The binder covered a largely helical surface of its target, a Cro/C1-type HTH DNA-binding domain-containing protein from Eubacteriales. This surface joined the target's first helix and the loop after it to helices farther along the chain, and it mixed nonpolar patches with charged side chains.

Target sequence: MAVNFLEKLNFMMGKSGLTKYSLSKASGIPYTTVDGWYKKKCEGPKLNTLRKLAKYFETSIDFWVDDGSAEELLDDEIHHLAEQYHQLSEENRAILRKTAETLLEGQAACR

Starting binder, a minibinder of 75 residues: SDFAELAEEVLEFLPNASIADSAIAIFNLLQIFRLELAARRAPDPEERRRDLEDARDFKRTLRRHIRRARRRRRQ

Predicted complex (target, then binder):
């Protein structure tokens, strides 16, 4: 298994609002296989499983097996926002973090 | 609560994190929050159990991510 497979998977699932169960249903990967990746029993996804991940998320197979940079996970807007965050003073970072928390709580309450 | 403790850990982590590590942490924290809220609203006990299990699994992965990222910064 690539060193960052679960990090990549969690990132893609988080962007799409997926659970392990909904990923299983949508991708055609058995739930026990998806759950197994998190339960320390994973020897790495098999080729058929990688094809299903690549098809569903519209990625190459190499994306999932490559030890490559997590920066390829970012779209331009997220990358730019993260850069702006790191350029802020600590005082302004704290303000941004509190604002983001408030917005996230508001969105969850509305749904 | 356990989510609040994790959120504070993420917030302390972000100022010293790379851009990519920050994005991963933020999206994982958002997903954990959504799962715990979904579990509270779930009408089916089995769906609630799965959502809470997912949240626990994602919390473990996020804490591991933060530890690895901090270790890389020290090296």
């Amino acid at each position: 298994m690539a060193v960052n497979f679960l990090e990549k998977l969690n990132f893609m699932m988080g962007k799409s609002g997926l659970t392990k169960y909904s990923l299983s249903k949508a991708s055609g990967i058995p739930y026990t296989t998806v759950d197994g990746w998190y339960k320390k029993k994973c020897e790495g996804p098999k080729l058929n499983t990688l094809r299903k991940l690549a098809k569903y998320f519209e990625t190459s197979i190499d994306f999932w097996v490559d030890d490559g940079s997590a920066e390829e996970l970012l779209d331009d807007e997220i990358h730019h926002l993260a850069e702006q965050y790191h350029q802020l003073s600590e005082e302004n970072r704290a303000i941004l973090r509190k604002t983001a928390e408030t917005l996230l709580e508001g969105q969850a309450a509305c749904r | 609560s356990d989510f609040a403790e994790l959120a504070e850990e993420v917030l302390e982590f972000l100022p010293n994190a790379s851009i990519a590590d920050s994005a991963i942490a933020i999206f994982n924290l958002l997903q954990i929050f959504r799962l715990e809220l979904a579990a509270r609203r779930a009408p089916d006990p089995e769906e609630r159990r799965r959502d809470l299990e997912d949240a626990r699994d994602f919390k473990r992965t996020l804490r591991r991510h933060i530890r690895r990222a901090r270790r890389r910064r020290r090296q």

The binder's second helix lay across target Phe11, Gly14 and Ile78, its third ran past target Glu7, Lys20, Tyr38 and Lys39, and its first touched target Tyr85 and Arg97. All structures and outcomes here were predicted, with no experimental measurements behind them. Each mutant was made from the best design up to that point, the running best, and compared with it.

## Mutant 1: position 14

With binder leucine 14 changed to isoleucine, the complex was predicted to hold together much as before. Leu14, in the first helix, had rested against target Tyr85, whereas isoleucine, which branches closer to the backbone, found no lasting partner. The tyrosine contact therefore seemed to contribute little. Leucine was retained.

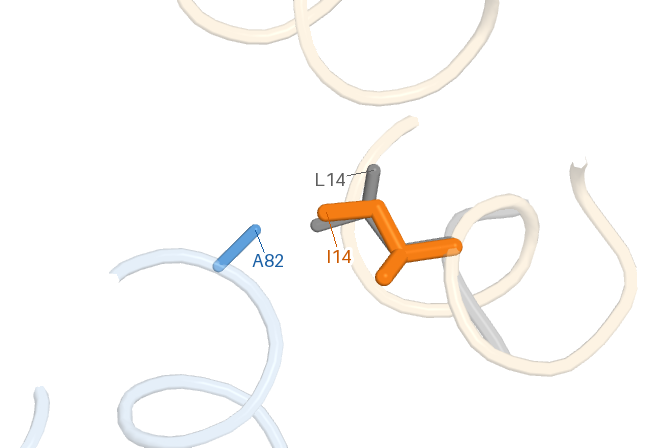
Leucine 14 to isoleucine near target Ala82, with the old binder laid onto the new pose; close-ups show the old side chain in gray, the new in orange and target residues in blue. In every panel, a dashed line is a polar contact in that particular model; the discussion ignores those that don't recur across predictions.

## Mutant 2: position 31

Changing binder glutamine 31 to leucine registered as possibly neutral for predicted affinity. In the second helix, glutamine had lain against target Gly14 and hydrogen-bonded to the backbone of target Leu18. Leucine cannot make that bond, but it touched target Asn10, Met13 and Gly14, while binder Arg50 gained contact with target Tyr31. Broader packing may have offset the lost bond. The replacement was not kept.

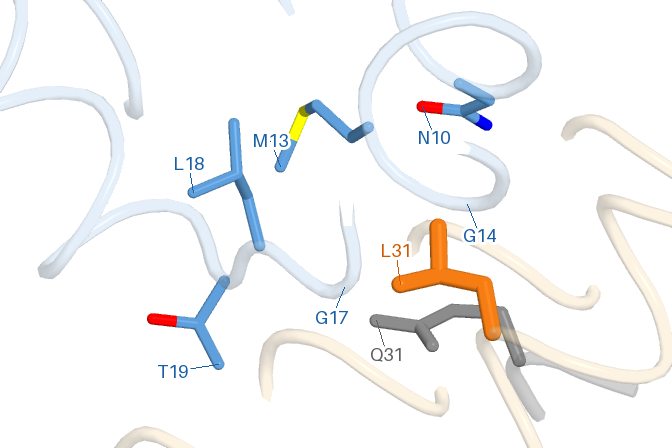
Glutamine 31 to leucine, with target Asn10, Met13, Gly14 and Leu18.

## Mutant 3: position 17

For the binder's alanine 17 to glutamine mutant, computed binding was on a par with the running best. This loop residue only grazed target His86, before and after. The longer polar side chain evidently found nothing more to engage, and alanine stayed.

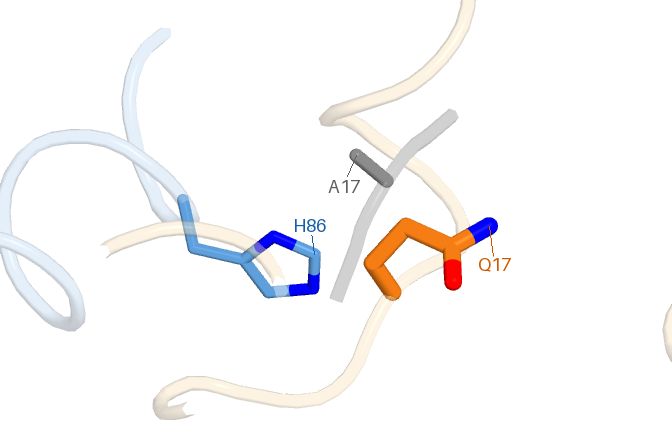
Alanine 17 to glutamine beside target His86.

## Mutant 4: position 27

The change of binder phenylalanine 27 to tyrosine was probably indistinguishable from the running best in modelled binding. Either ring reached from the second helix to target Phe11, Lys15 and Ile78. The shared aromatic ring appeared to do the work on this mostly nonpolar patch, with the hydroxyl merely tolerated. Phenylalanine remained.

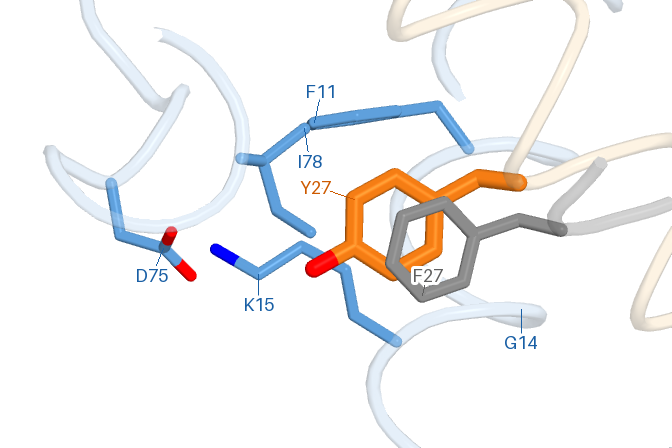
Phenylalanine 27 to tyrosine among target Phe11, Lys15, Asp75 and Ile78.

## Mutant 5: position 18

The prediction for binder serine 18 to glutamine was that it probably made no real difference. Serine, in the loop before the second helix, had just brushed target His86, and glutamine made no consistent contact. There seemed to be little at stake here, and the starting design remained the running best.

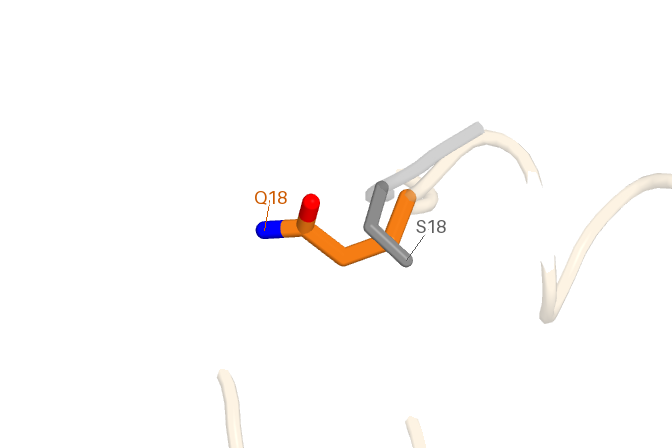
Serine 18 to glutamine, with no target residue close enough to be drawn.

## Mutant 6: position 31

Following the change of binder glutamine 31 to asparagine, predicted affinity increased relative to the running best. Asparagine carries the same amide on a side chain one carbon shorter. It stayed against target Gly14, but in this model it lacked the hydrogen bond to the backbone of target Leu18. Binder Arg34 also lost its bond to the backbone of target Gly14, while binder Glu53 gained packing against target Lys39.

A shorter amide might fit more easily where the target's helix ends, but the contacts did not explain the gain. Asn31 was carried forward.

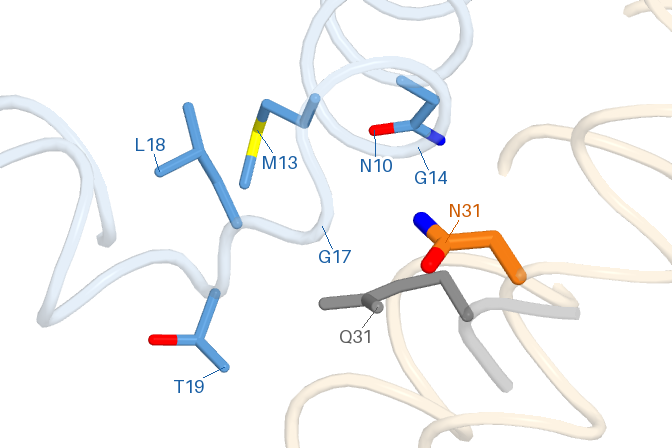
Glutamine 31 to asparagine, with target Met13, Gly14, Gly17 and Leu18.

## Mutant 7: positions 61 and 64

Owing to two replacements in the binder's third helix, threonine 61 to valine and arginine 64 to leucine, the complex was predicted to strengthen. Thr61 had touched target Leu6 and Glu7, and Val61 nestled against target Leu6, Asn10 and Tyr38. Position 64 stayed marginal, skimming target Leu6 and Glu7 as arginine and target Asn4 as leucine. Elsewhere, binder Ile19 gained contact with target Ala82 and His86, and binder Ile24 with target Ala70.

Valine has nearly the shape of threonine, with a methyl in place of the hydroxyl, which plausibly suited the neighboring leucine and aromatic ring. Neither replacement was tested alone, however, so the credit belonged to the pair. Both entered the running best.

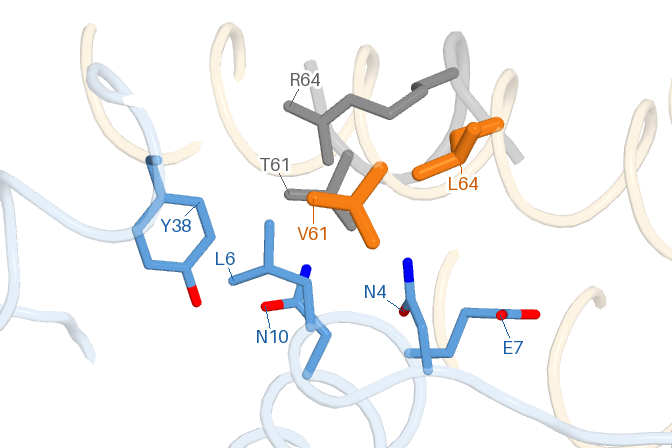
Threonine 61 to valine and arginine 64 to leucine, with target Asn4, Leu6, Glu7, Asn10 and Tyr38.

## Mutant 8: position 54

Changing binder aspartate 54 to serine signalled a large loss of predicted affinity. From the third helix, Asp54 had engaged target Lys20 through packing, a backbone hydrogen bond and a salt bridge. Small, uncharged serine kept only the hydrogen bond, and binder Ile19, Ile24 and Leu30 lost contacts farther away. Binder Glu53 formed its own salt bridge to the lysine without rescuing the mutant, which suggested that a nearby negative charge was not enough. Aspartate was retained.

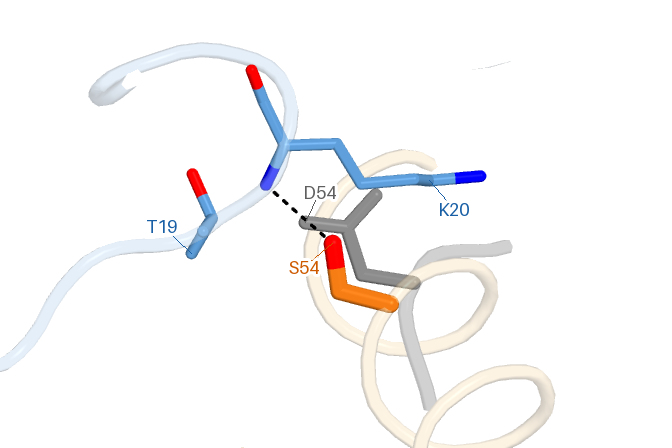
Aspartate 54 to serine beside target Thr19 and Lys20.

## Mutant 9: position 54

For the binder's aspartate 54 to glutamate mutant, computed binding fell far below that of the running best. Glutamate preserved each kind of interaction with target Lys20 and also touched target Thr19. Binder Arg68 gained a bond to the backbone of target Val3, and binder Ile24 left target Leu73.

These contacts did not account for so large a loss. Taken with the serine result, it suggested that the site needed both the charge and the short reach of aspartate, which again stayed.

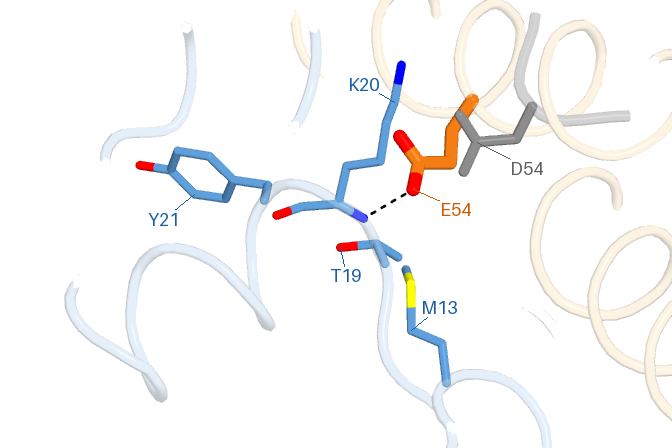
Aspartate 54 to glutamate, with target Met13, Thr19, Lys20 and Tyr21.

## Mutant 10: position 51

The binder with aspartate 51 changed to leucine was expected to bind about as tightly as the running best. Both side chains, in the third helix, scarcely reached target Thr19, so leucine apparently had little surface to bury. Binder Leu30 lost contact with target Leu104 at no evident cost. The replacement was set aside.

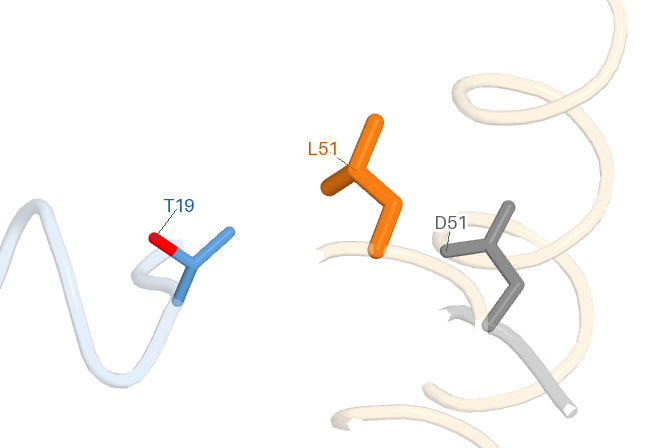
Aspartate 51 to leucine near target Thr19.

## Mutant 11: position 28

The prediction for binder asparagine 28 to methionine was a probable gain in affinity. In the running best, this second-helix asparagine made only glancing contact with target Asn10 and Phe11. Methionine settled against target Glu7 and Asn10, and its long, flexible side chain may have filled space that asparagine left open. Even polar residues offer carbon atoms for such packing.

Binder Asn31 and Arg68 gained contacts with target Gly17 and Met1, respectively, although binder Ile24, Phe33 and Leu37 lost contacts and binder Asp21 approached the like charge of target Glu7. Met28 was carried forward.

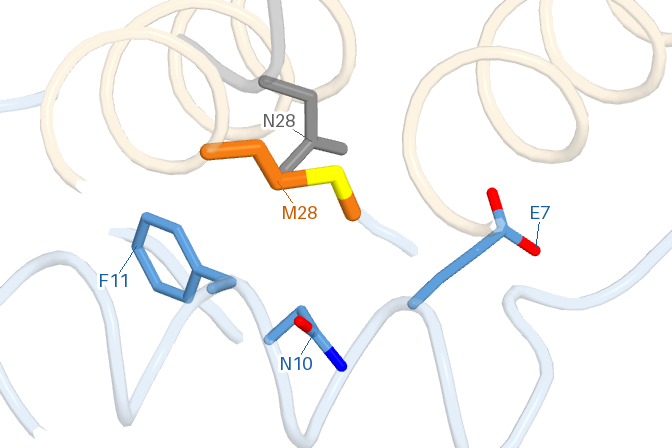
Asparagine 28 to methionine, with target Glu7, Asn10 and Phe11.

## Mutant 12: position 57

Following the change of binder aspartate 57 to glutamine, predicted affinity was maintained. Asp57, in the third helix, had formed salt bridges with target Lys20 and Lys39 but also sat near target Asp35. Glutamine hydrogen-bonded to target Lys20 and kept the packing against target Tyr38. Relief from repulsion may have balanced the lost bridges, since the worth of a charge depends on all its neighbors. The running best was unchanged.

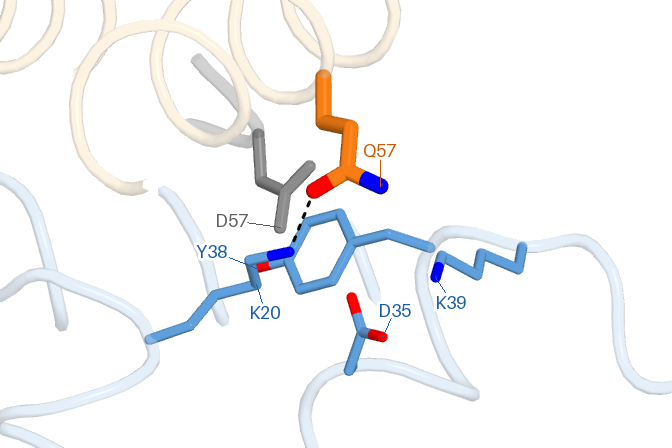
Aspartate 57 to glutamine among target Lys20, Asp35, Tyr38 and Lys39.

## Mutant 13: positions 31 and 57

Owing to the paired binder replacements asparagine 31 to aspartate and aspartate 57 to asparagine, the modelled complex weakened. In the running best, Asn31 now touched target Gly14 and Gly17 and hydrogen-bonded to the backbone of target Leu18. Asp31 kept only the Gly14 contact. Asn57 traded the salt bridges for a hydrogen bond to target Lys20 and stayed against target Tyr38.

Because Asn57 resembled the tolerated glutamine, position 31 was the likelier cause: a carboxylate cannot donate a hydrogen bond and is costly to shield from water. The pairing left this unproven, and neither replacement was kept.

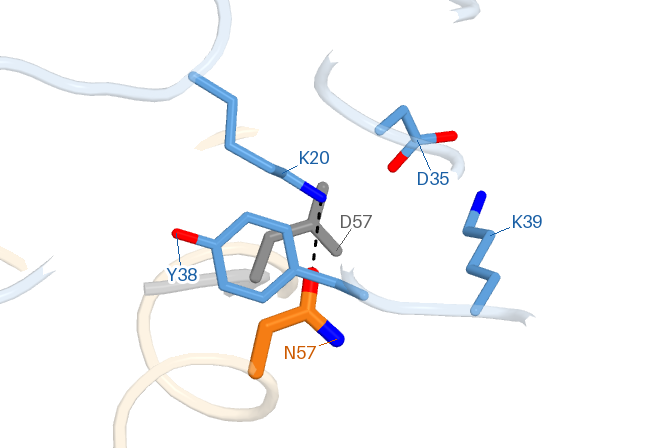
Aspartate 57 to asparagine among target Lys20, Asp35, Tyr38 and Lys39.

## Mutant 14: position 61

Changing binder valine 61 to asparagine registered as a loss of predicted affinity. Of valine's partners, target Leu6, Asn10 and Tyr38, asparagine held only the tyrosine. Binder Met28, Arg68 and Arg71 also lost contacts near the start of the target chain, though binder Arg60 gained a bond to the backbone of target Tyr38. Like the earlier move away from threonine, the result was consistent with a preference for a nonpolar side chain. Valine stayed.

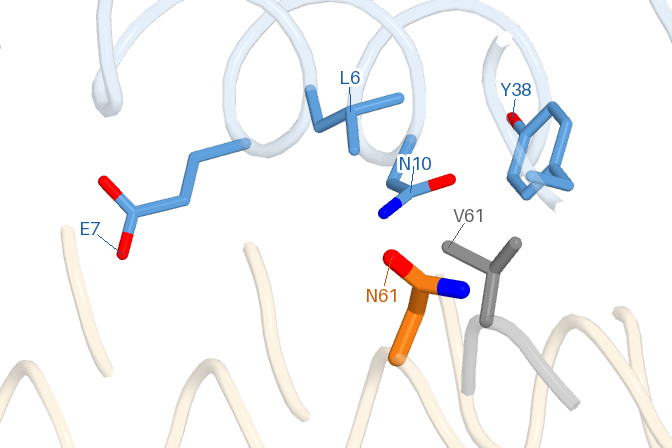
Valine 61 to asparagine, with target Leu6, Glu7, Asn10 and Tyr38.

## Mutant 15: position 30

For the binder's leucine 30 to alanine mutant, computed binding roughly matched the running best. Leu30, in the second helix, had touched target Leu104 in the starting design but no longer had a stable partner, and alanine hardly reached that residue. Its bulk thus seemed dispensable, but with nothing gained, leucine was retained.

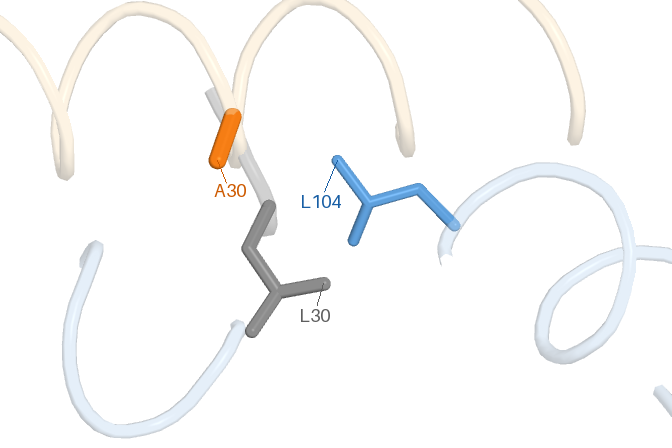
Leucine 30 to alanine near target Leu104.

## Mutant 16: positions 58 and 71

The binder carrying phenylalanine 58 to glutamine and arginine 71 to glutamate was predicted to bind far more loosely than the running best. Both positions lay in the third helix. Phe58 had fitted against target Met13, Lys20 and Tyr38, whereas glutamine touched only target Asn10. Arg71 had leaned on target Met1, and glutamate made no lasting contact. Binder Ala20 and Asn31 also lost some packing.

Removing an aromatic ring from largely nonpolar surroundings was a plausible cause, but its effect could not be separated from the charge reversal at position 71. Neither replacement was kept.

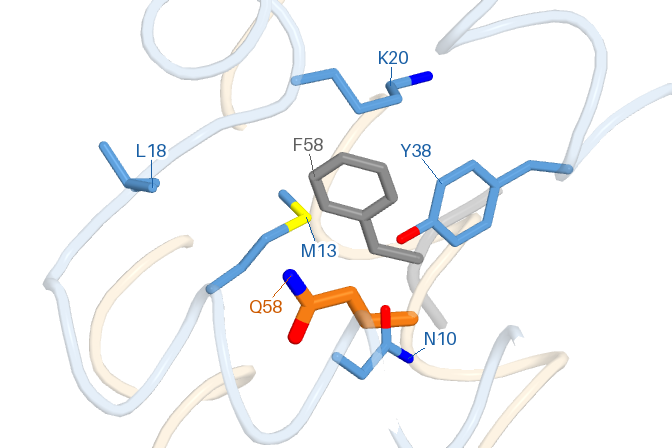
Phenylalanine 58 to glutamine, with target Asn10, Met13, Leu18, Lys20 and Tyr38.

## The resulting design

The best design overall was mutant 11, which combined glutamine 31 to asparagine, threonine 61 to valine, arginine 64 to leucine and asparagine 28 to methionine. It was predicted to bind far better than the starting design, and its interface was modelled with confidence.

Final sequence: SDFAELAEEVLEFLPNASIADSAIAIFMLLNIFRLELAARRAPDPEERRRDLEDARDFKRVLRLHIRRARRRRRQ

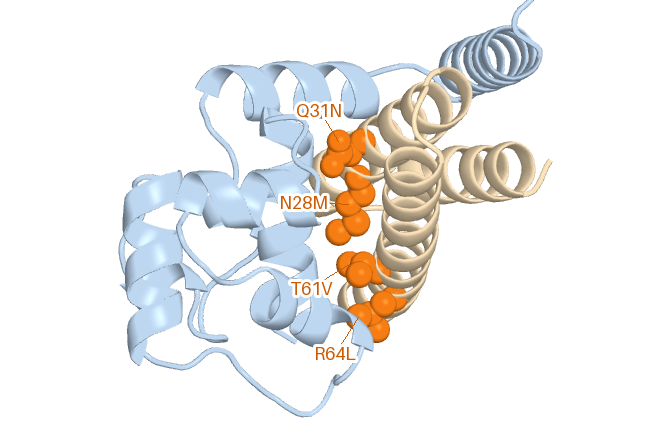
The whole final complex, with the target in pale blue, the binder in pale orange and the side chains that differ from the start as orange spheres.

The predictions favored an interface carried by the binder's second and third helices. On the second, they favored an aromatic ring at 27 against target Phe11 and Ile78, methionine at 28 along target Glu7 and Asn10, and a short, neutral amide at 31 beside target Gly14. On the third, they favored aspartate at 54 for target Lys20 and a compact nonpolar residue at 61 between target Leu6 and Tyr38. Phenylalanine at 58 and leucine at 64 had support only from paired replacements. Binder His65, Arg68 and Arg72 engaged target Glu7 but were never varied.

The replacements tried at binder positions 14, 17, 18, 30 and 51 made little difference, and position 57 tolerated a neutral glutamine. The predictions argued against a polar amide at 61 and, less certainly, against a negative charge at 31 or loss of the ring at 58. Most clearly, they favored leaving Asp54 in place, since even glutamate could not stand in for it.